User: A tyrosine on a loop of bacterial large ribosomal subunit protein uL23 meets two helices of a 94-residue minibinder. What does the surface around it want from a binder?

Target: MKALSPYEIVQVPVYSEKADRLRETQNWYTFRVHPAANKIQIRQAVEQIFGVKVEKVRVIRMKPKPRGRMWRRGRRGSKPAWKKALVKLQAGQKIDILQV

Starting binder: GEEEEKIFKKAEKLFEKIEEAMEELVEEIKDSGDDKREKYRELIEEFKQALKKVQEKMEEIKKKGKASFAESLMLFILFIRRKFKYKVKEIEDQ

Predicted structure:
């Protein structure tokens, strides 16, 4: 039986205006994570991937969104459920994006 | 500002390095044994899609002219690079 690797737990950074504001103002980083991952696994994965120390993890289950057809026609349930993680780094910690 | 523009330029250079690394992997696959070739091919396809998304984000940033997204772009590219290296090593270690 294979344990989930850090890159199976943390699937991709979230790119959005809200995610940018949280990162810039509050040092919260936002990721899409494996649906089965818990806070402990997410903390460990982020710490391992980026070499940082995590202060706090919040997990938000994103429900499937109905297709926004105003719209009585069209496809139903177009966005699957997924799990979002907000990860606050300890004071003085940042992911160093200026590495060479 | 000036700092964000510098970050965006670094992101473009890192993107090019990832493309070069992937091209080298493609050439390496031509010489590899059959048992690992399919795994590398799947990895290459996964990363081609990821790089296409990066390209779209870079163009979005140029259109908006707002360099504040440059840090988010760089984070995205940094993650892709680290994931790529990890996955290649995982295949090599099998």
């Amino acid at each position: 039986m294979k344990a989930l690797s850090p890159y199976e737990i943390v699937q991709v950074p979230v790119y959005s205006e809200k995610a940018d504001r949280l990162r810039e103002t509050q040092n919260w980083y936002t990721f899409r994570v494996h649906p089965a991952a818990n806070k402990i696994q997410i903390r460990q994965a982020v710490e391992q991937i980026f070499g940082v120390k995590v202060e706090k993890v919040r997990v938000i289950r994103m429900k499937p969104k109905p297709r926004g057809r105003m719209w009585r026609r069209g496809r139903r349930g177009s966005k699957p459920a997924w799990k979002k993680a907000l990860v606050k780094l300890q004071a003085g910690q940042k992911i160093d994006i200026l590495q060479v | 500002g000036e700092e964000e523009e510098k970050i965006f330029k670094k992101a473009e250079k890192l993107f090019e390095k990832i493309e070069e690394a992937m091209e080298e992997l493609v050439e390496e696959i031509k010489d590899s044994g059959d048992d690992k070739r399919e795994k590398y091919r799947e990895l290459i396809e996964e990363f081609k899609q990821a790089l296409k998304k990066v390209q779209e984000k870079m163009e979005e940033i140029k259109k908006k002219g707002k360099a504040s997204f440059a840090e988010s772009l760089m984070l995205f590219i940094l993650f892709i690079r680290r994931k790529f290296k990890y996955k290649v090593k995982e295949i090599e270690d099998q």

Advisor: That tyrosine, Y15, lies between the target's charged D20 and R23 and a hydrophobic patch including P13, I49 and F50. The binder's third helix covers all of these. Every structure and shift in binding here is computed, not measured.

User: On that helix, what about L75→K, F76→Y, K83→S and Y86→A?

Advisor: L75 rests on target P13, Y29, F50 and I95, F76 on V12, K83 on Y7, and Y86 on S5 and Y7. The mutant is predicted to be strongly deleterious. It has no reliable placement, plausibly because lysine brings charge into the hydrophobic patch.

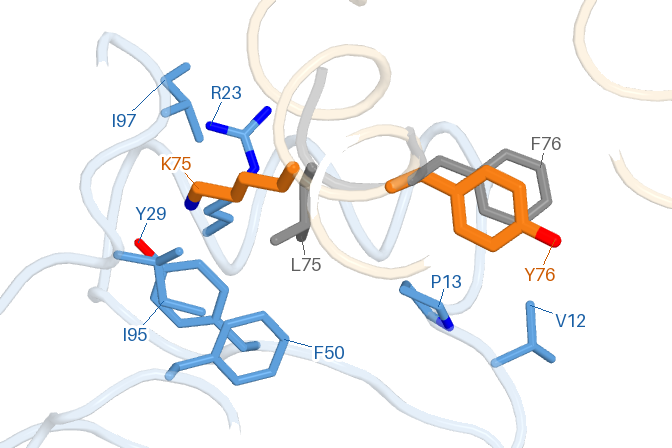
F76→Y and L75→K overlaid on the earlier pose near target V12 and F50, with old side chains gray, new ones orange and target residues blue. In every panel, a dashed line is a polar contact in that particular model; the text counts only contacts that most of the models share.

User: And F69→W, F79→E and R82→S?

Advisor: F69 touches target Y15, E17 and D20. F79 covers target Y7, V10 through P13, and I49, while R82 meets Y7 and hydrogen-bonds to the I49 backbone. The prediction is strongly deleterious, with no dependable pose. Burying glutamate is a likely cost.

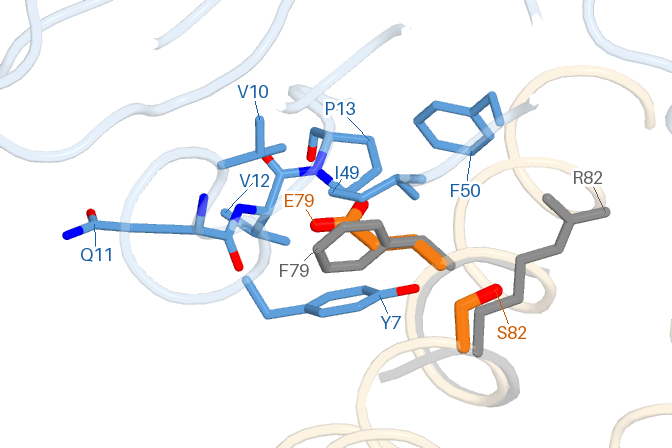
F79→E and R82→S overlaid on the earlier pose, near target Y7 and I49.

User: What about I61→L, S68→N and F79→N?

Advisor: I61, on helix 2, grazes target Y15, S68 brushes R23 and E24, and F79 covers the hydrophobic patch. This is also predicted to be strongly deleterious. The contacts are uncertain, but even an uncharged polar group may suit that patch poorly.

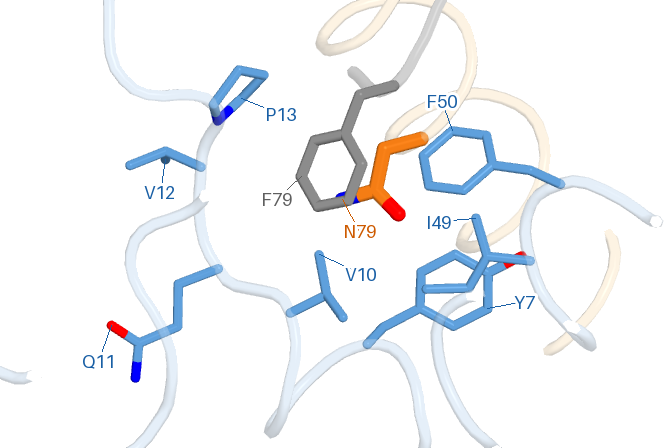
F79→N beside target V10, V12 and I49.

User: How do K57→E, L75→F and F79→L fare?

Advisor: K57, on helix 2, leans on target Y15, and the other two share the patch. Together they are predicted to be deleterious. No clear pose explains why, though phenylalanine may be too bulky at binder position 75.

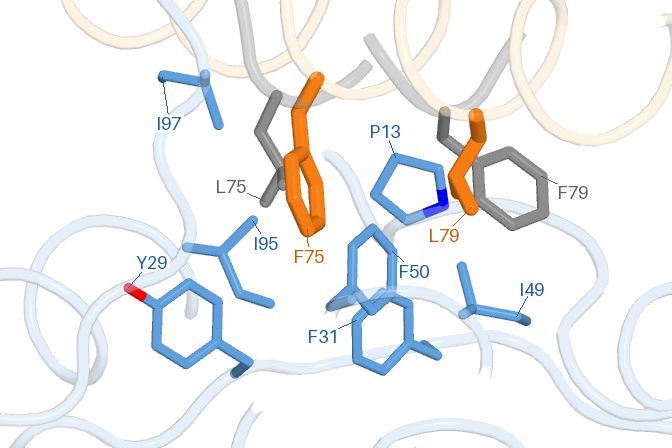
F79→L and L75→F near target P13, F31 and F50.

User: What of E71→A, L75→V and R82→W?

Advisor: E71 forms a salt bridge with target R23, touches I97 and sits near the like-charged E24. L75 occupies the patch, with R82 at its edge. The predicted effect is neutral, so the start remains the working design. A71 touches target R23 and D96, V75 keeps leucine's partners, and W82 spreads over P6, Y7, Q48 and I49. Added packing may offset the lost polar bonds.

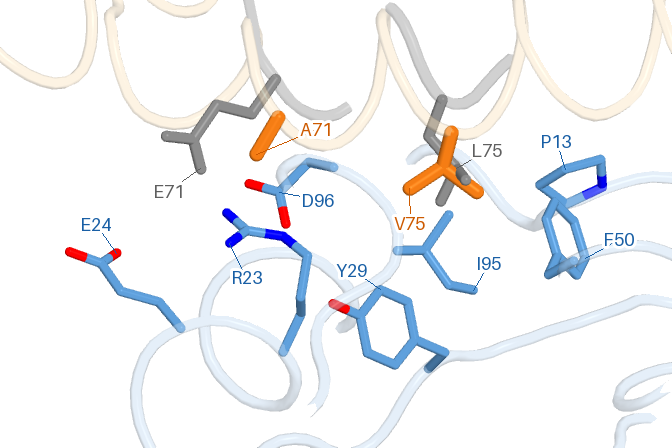
L75→V and E71→A near target R23, Y29 and D96.

User: And S68→D, L75→T and R82→I?

Advisor: S68 skims target R23 and E24, L75 sits against F50, and R82 bonds to the I49 backbone. This set is predicted to be strongly deleterious and leaves the pose unresolved. Threonine is about valine's size, so its hydroxyl may be unwelcome in the patch.

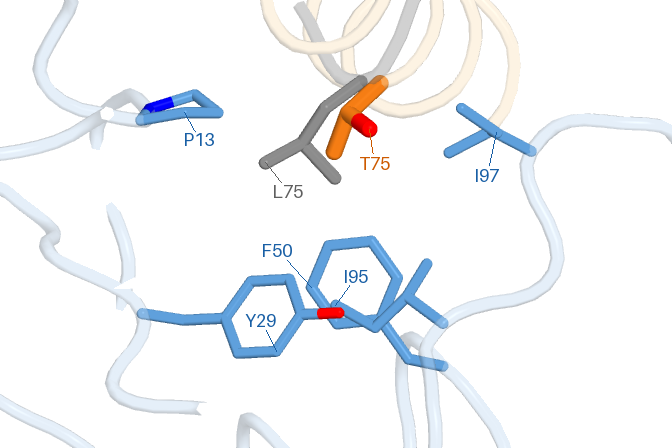
L75→T overlaid on the earlier pose, near target Y29 and F50.

User: What happens with I7→E, L73→W and R82→E?

Advisor: I7, on helix 1, touches target I97, L73 grazes Y15, and R82 meets Y7 and I49. A strongly deleterious effect is predicted. The geometry is uncertain, but glutamate is probably a poor partner for either target isoleucine.

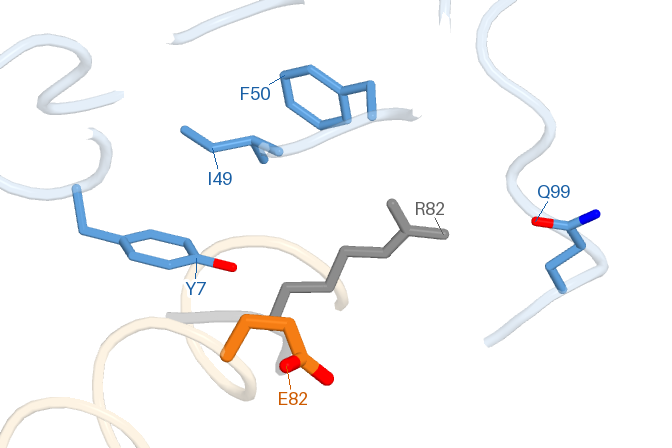
R82→E beside target Y7 and I49.

User: How about K66→L, S72→T, M74→L and V88→A?

Advisor: S72 touches target Y15 and hydrogen-bonds to D20 and R23, while M74 meets I97. Neither V88 nor the loop residue K66 has a steady partner. The mutant is predicted to be deleterious, and without a settled pose the cause is unclear.

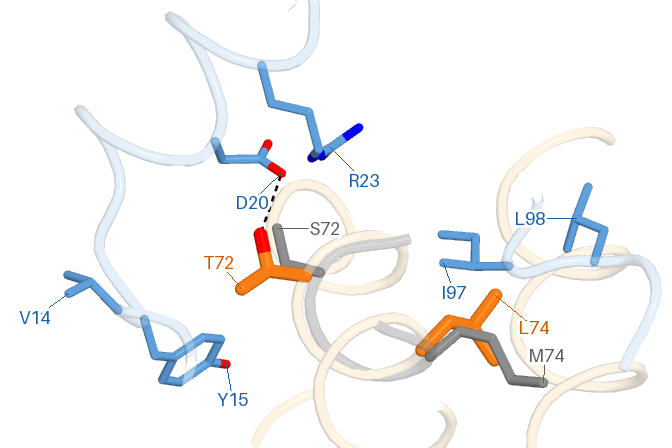
S72→T and M74→L near target Y15, D20 and I97.

User: And F69→G, S72→E, M74→L and R82→M?

Advisor: F69 and S72 both meet target Y15 and D20, M74 touches I97, and R82 reaches I49. The prediction is strongly deleterious. No trustworthy contacts emerge, but glycine may loosen the helix, and glutamate may repel target D20.

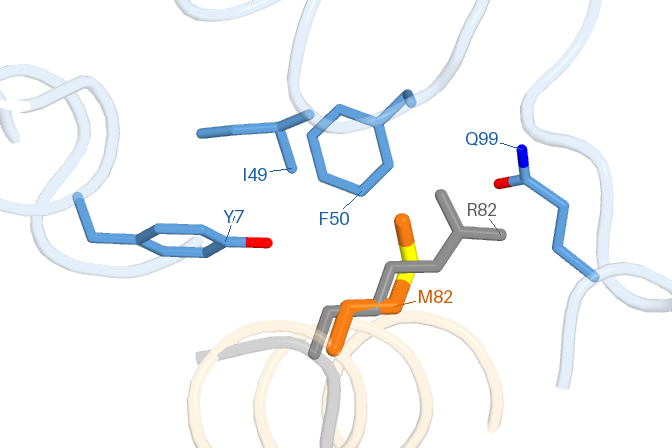
R82→M beside target Y7 and I49.

User: What about E3→D, E71→K, L73→R and R82→T?

Advisor: E3 has no lasting contact, E71 pairs with target R23, L73 brushes Y15, and R82 lies against Y7. These changes are predicted to be deleterious. Placement is unreliable, perhaps partly because lysine repels target R23.

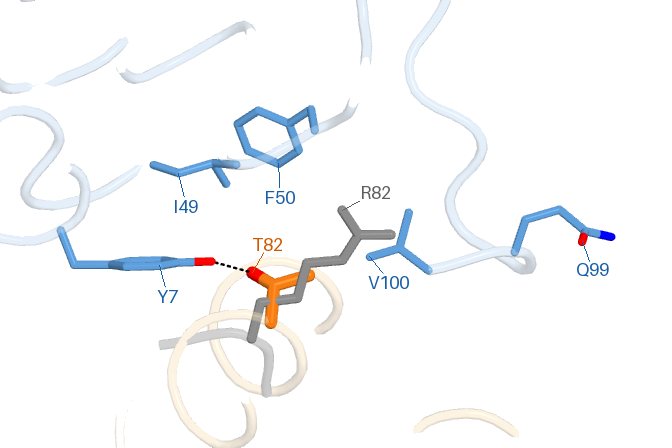
R82→T near target Y7, I49 and F50.

User: Suppose the changes are I7→Q, F69→R, L73→M and K83→N?

Advisor: I7 meets target I97, F69 and more faintly L73 touch Y15, and K83 meets Y7. The mutant is predicted to be strongly deleterious. Its contacts are undefined, though losing hydrophobic cover on target Y15 and I97 could matter.

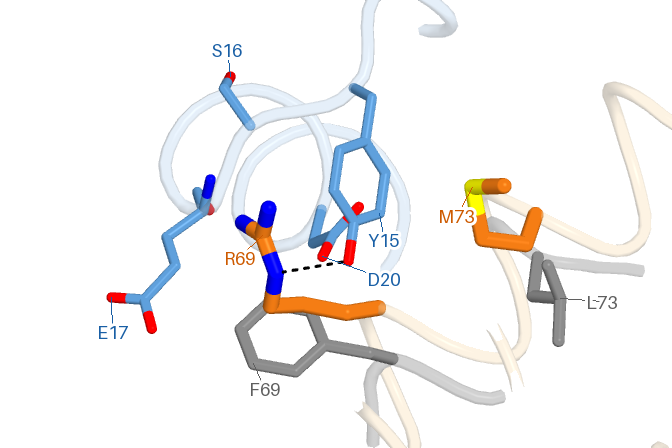
F69→R and L73→M near target Y15, E17 and D20.

User: And S68→G, F79→K and Y86→R?

Advisor: S68 lies lightly against target R23 and E24, F79 covers the patch, and Y86 meets S5 and Y7. Strongly deleterious is the prediction, with no stable placement. The patch seems to accept positive charge no better than negative.

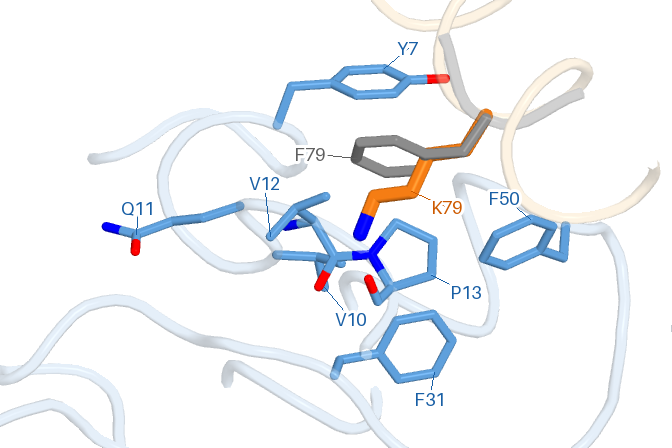
F79→K overlaid on the earlier pose, near target V10 and F31.

User: What of E3→D, E71→S, S72→N and L75→K?

Advisor: E3 lacks a regular partner, E71 and S72 bond to target R23, and L75 nestles against Y29 and F50. This combination is predicted to be strongly deleterious. The pose is doubtful, and a buried lysine is again a suspect.

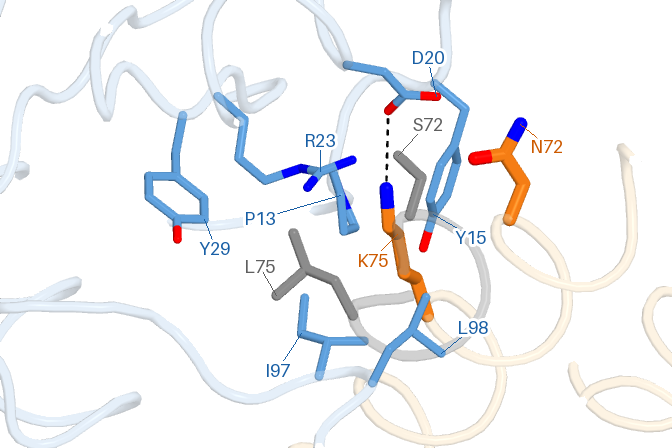
L75→K and S72→N near target D20, R23 and Y29.

User: How about K57→M, E71→Q, L78→Y and F79→K?

Advisor: K57 touches target Y15, E71 pairs with R23, L78 grazes I95 and D96, and F79 lies on the patch. The predicted effect is strongly deleterious. No reliable arrangement appears, probably reflecting charge at binder position 79.

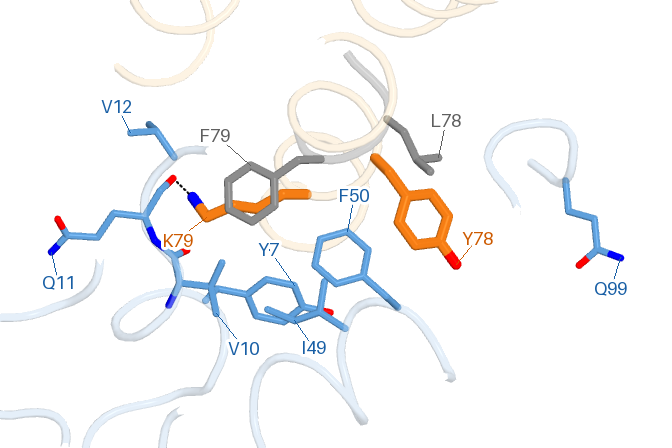
F79→K and L78→Y near target V10, I49 and F50.

User: And L14→Y, E71→H, F76→S and F79→L?

Advisor: L14, on helix 1, has no steady contact. E71 pairs with target R23 near E24, F76 touches V12, and F79 spans Y7, V10 through P13, and I49. This mutant is predicted to be strongly beneficial and becomes the working design.

Y14 reaches target V100. H71 hydrogen-bonds to target R23 and still touches I97, without placing an acid beside E24. S76 meets target P13 and hydrogen-bonds to Y15, while L79 settles against V10, F31, I49 and F50. Nearby, binder L78 gains target F50, L75 trades Y29 for F31, and S72 loses its bond to R23.

Replacing two bulky rings may let the helix seat more closely. No single change earns the credit, and F79→L also appears in a mutant predicted to be deleterious, so its company seems to matter.

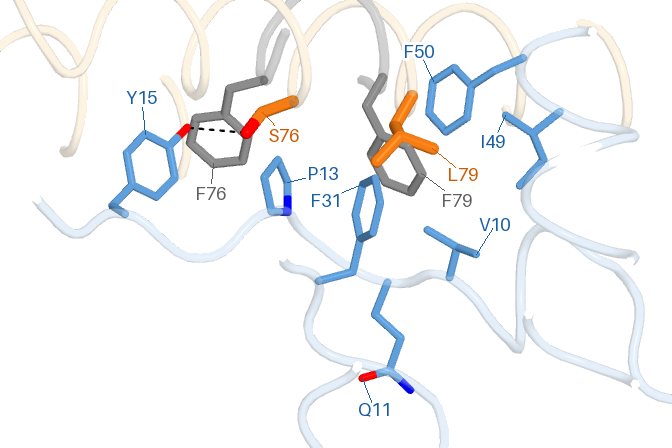
F79→L and F76→S near target Y15, F31 and F50.

User: From there, what about A70→L, S72→T and Y86→H?

Advisor: A70 has no regular partner, S72 touches target Y15 and bonds to D20, and Y86 meets S5 and Y7. The mutant is predicted to be neutral, so the working design stays. L70 finds no partner either, T72 touches target P13 and Y15 without the D20 bond, and H86 keeps only Y7. Binder I7 loses target I97 as L75 gains it. The gains and losses may cancel.

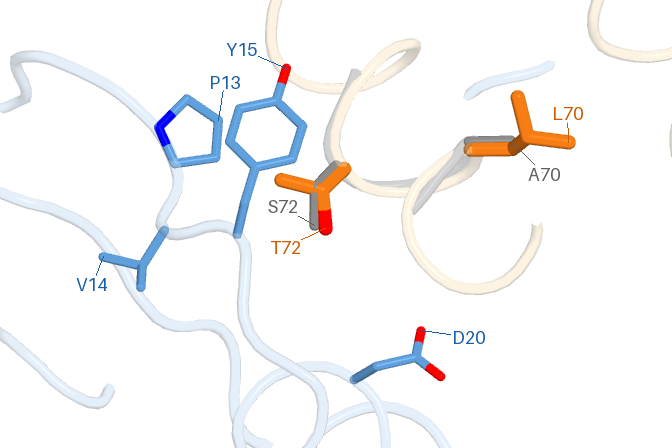
S72→T and A70→L with target P13, Y15 and D20.

User: And S72→T, R82→Y and Y86→H?

Advisor: S72 and Y86 start with the same partners as before, and R82 touches target Y7 and bonds to the I49 backbone. These changes are predicted to be beneficial and are carried forward. Y82 lies against target P6, Y7 and I49 and hydrogen-bonds to Q48. T72 touches target P13 and Y15, this time keeping the D20 bond, and H86 meets Y7. Binder L75 regains target Y29 in place of F31, L79 adds V12, and K87 reaches Y7.

Comparison with the previous mutant points to Y82, whose ring offers packing and whose hydroxyl offers a polar bond. That mutant also carries A70→L, however, so the tyrosine is not fully isolated.

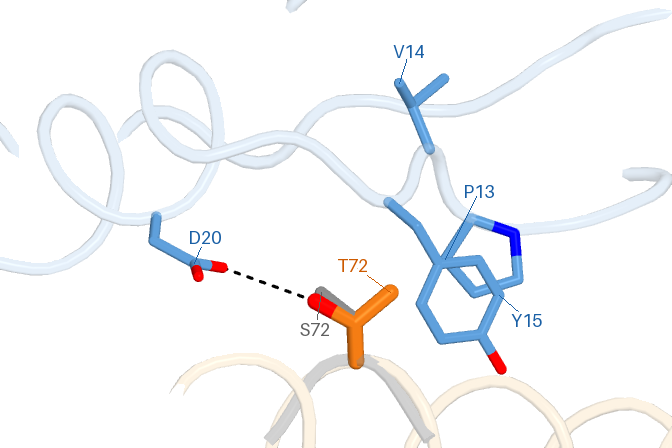
S72→T beside target P13, Y15 and D20.

User: Which design comes out best overall?

Advisor: This last working design, whose modelled interface is confident and whose predicted binding is far better than the start's. It carries L14→Y, E71→H, S72→T, F76→S, F79→L, R82→Y and Y86→H.

Final binder: GEEEEKIFKKAEKYFEKIEEAMEELVEEIKDSGDDKREKYRELIEEFKQALKKVQEKMEEIKKKGKASFAHTLMLSILLIRYKFKHKVKEIEDQ

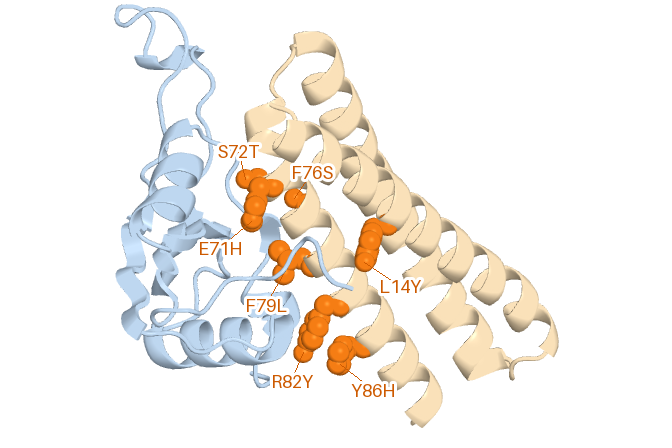
The final complex, with the target pale blue, the binder pale orange and side chains that differ from the start as orange spheres.

User: So what does this target want?

Advisor: The predictions favor a helix with hydrophobic side chains at binder positions 75 and 79, both leucine in the best design, against the target patch around P13, I49 and F50. Beside them, they favor small hydroxyl-bearing residues at 72 and 76 that bond to target D20 and Y15, phenylalanine at 69 against Y15, and histidine at 71 beside R23. Tyrosine at binder position 82 suits the edge formed by target Y7 and Q48, while binder I7, M74 and Y14 cover the target's tail at I97 and V100.

They disfavor charged or polar residues at 75 and 79 most consistently. More tentatively, avoid an acid facing target D20, lysine facing R23, and losing the ring at binder position 69. Because the changes come in groups, each of these preferences is an inference.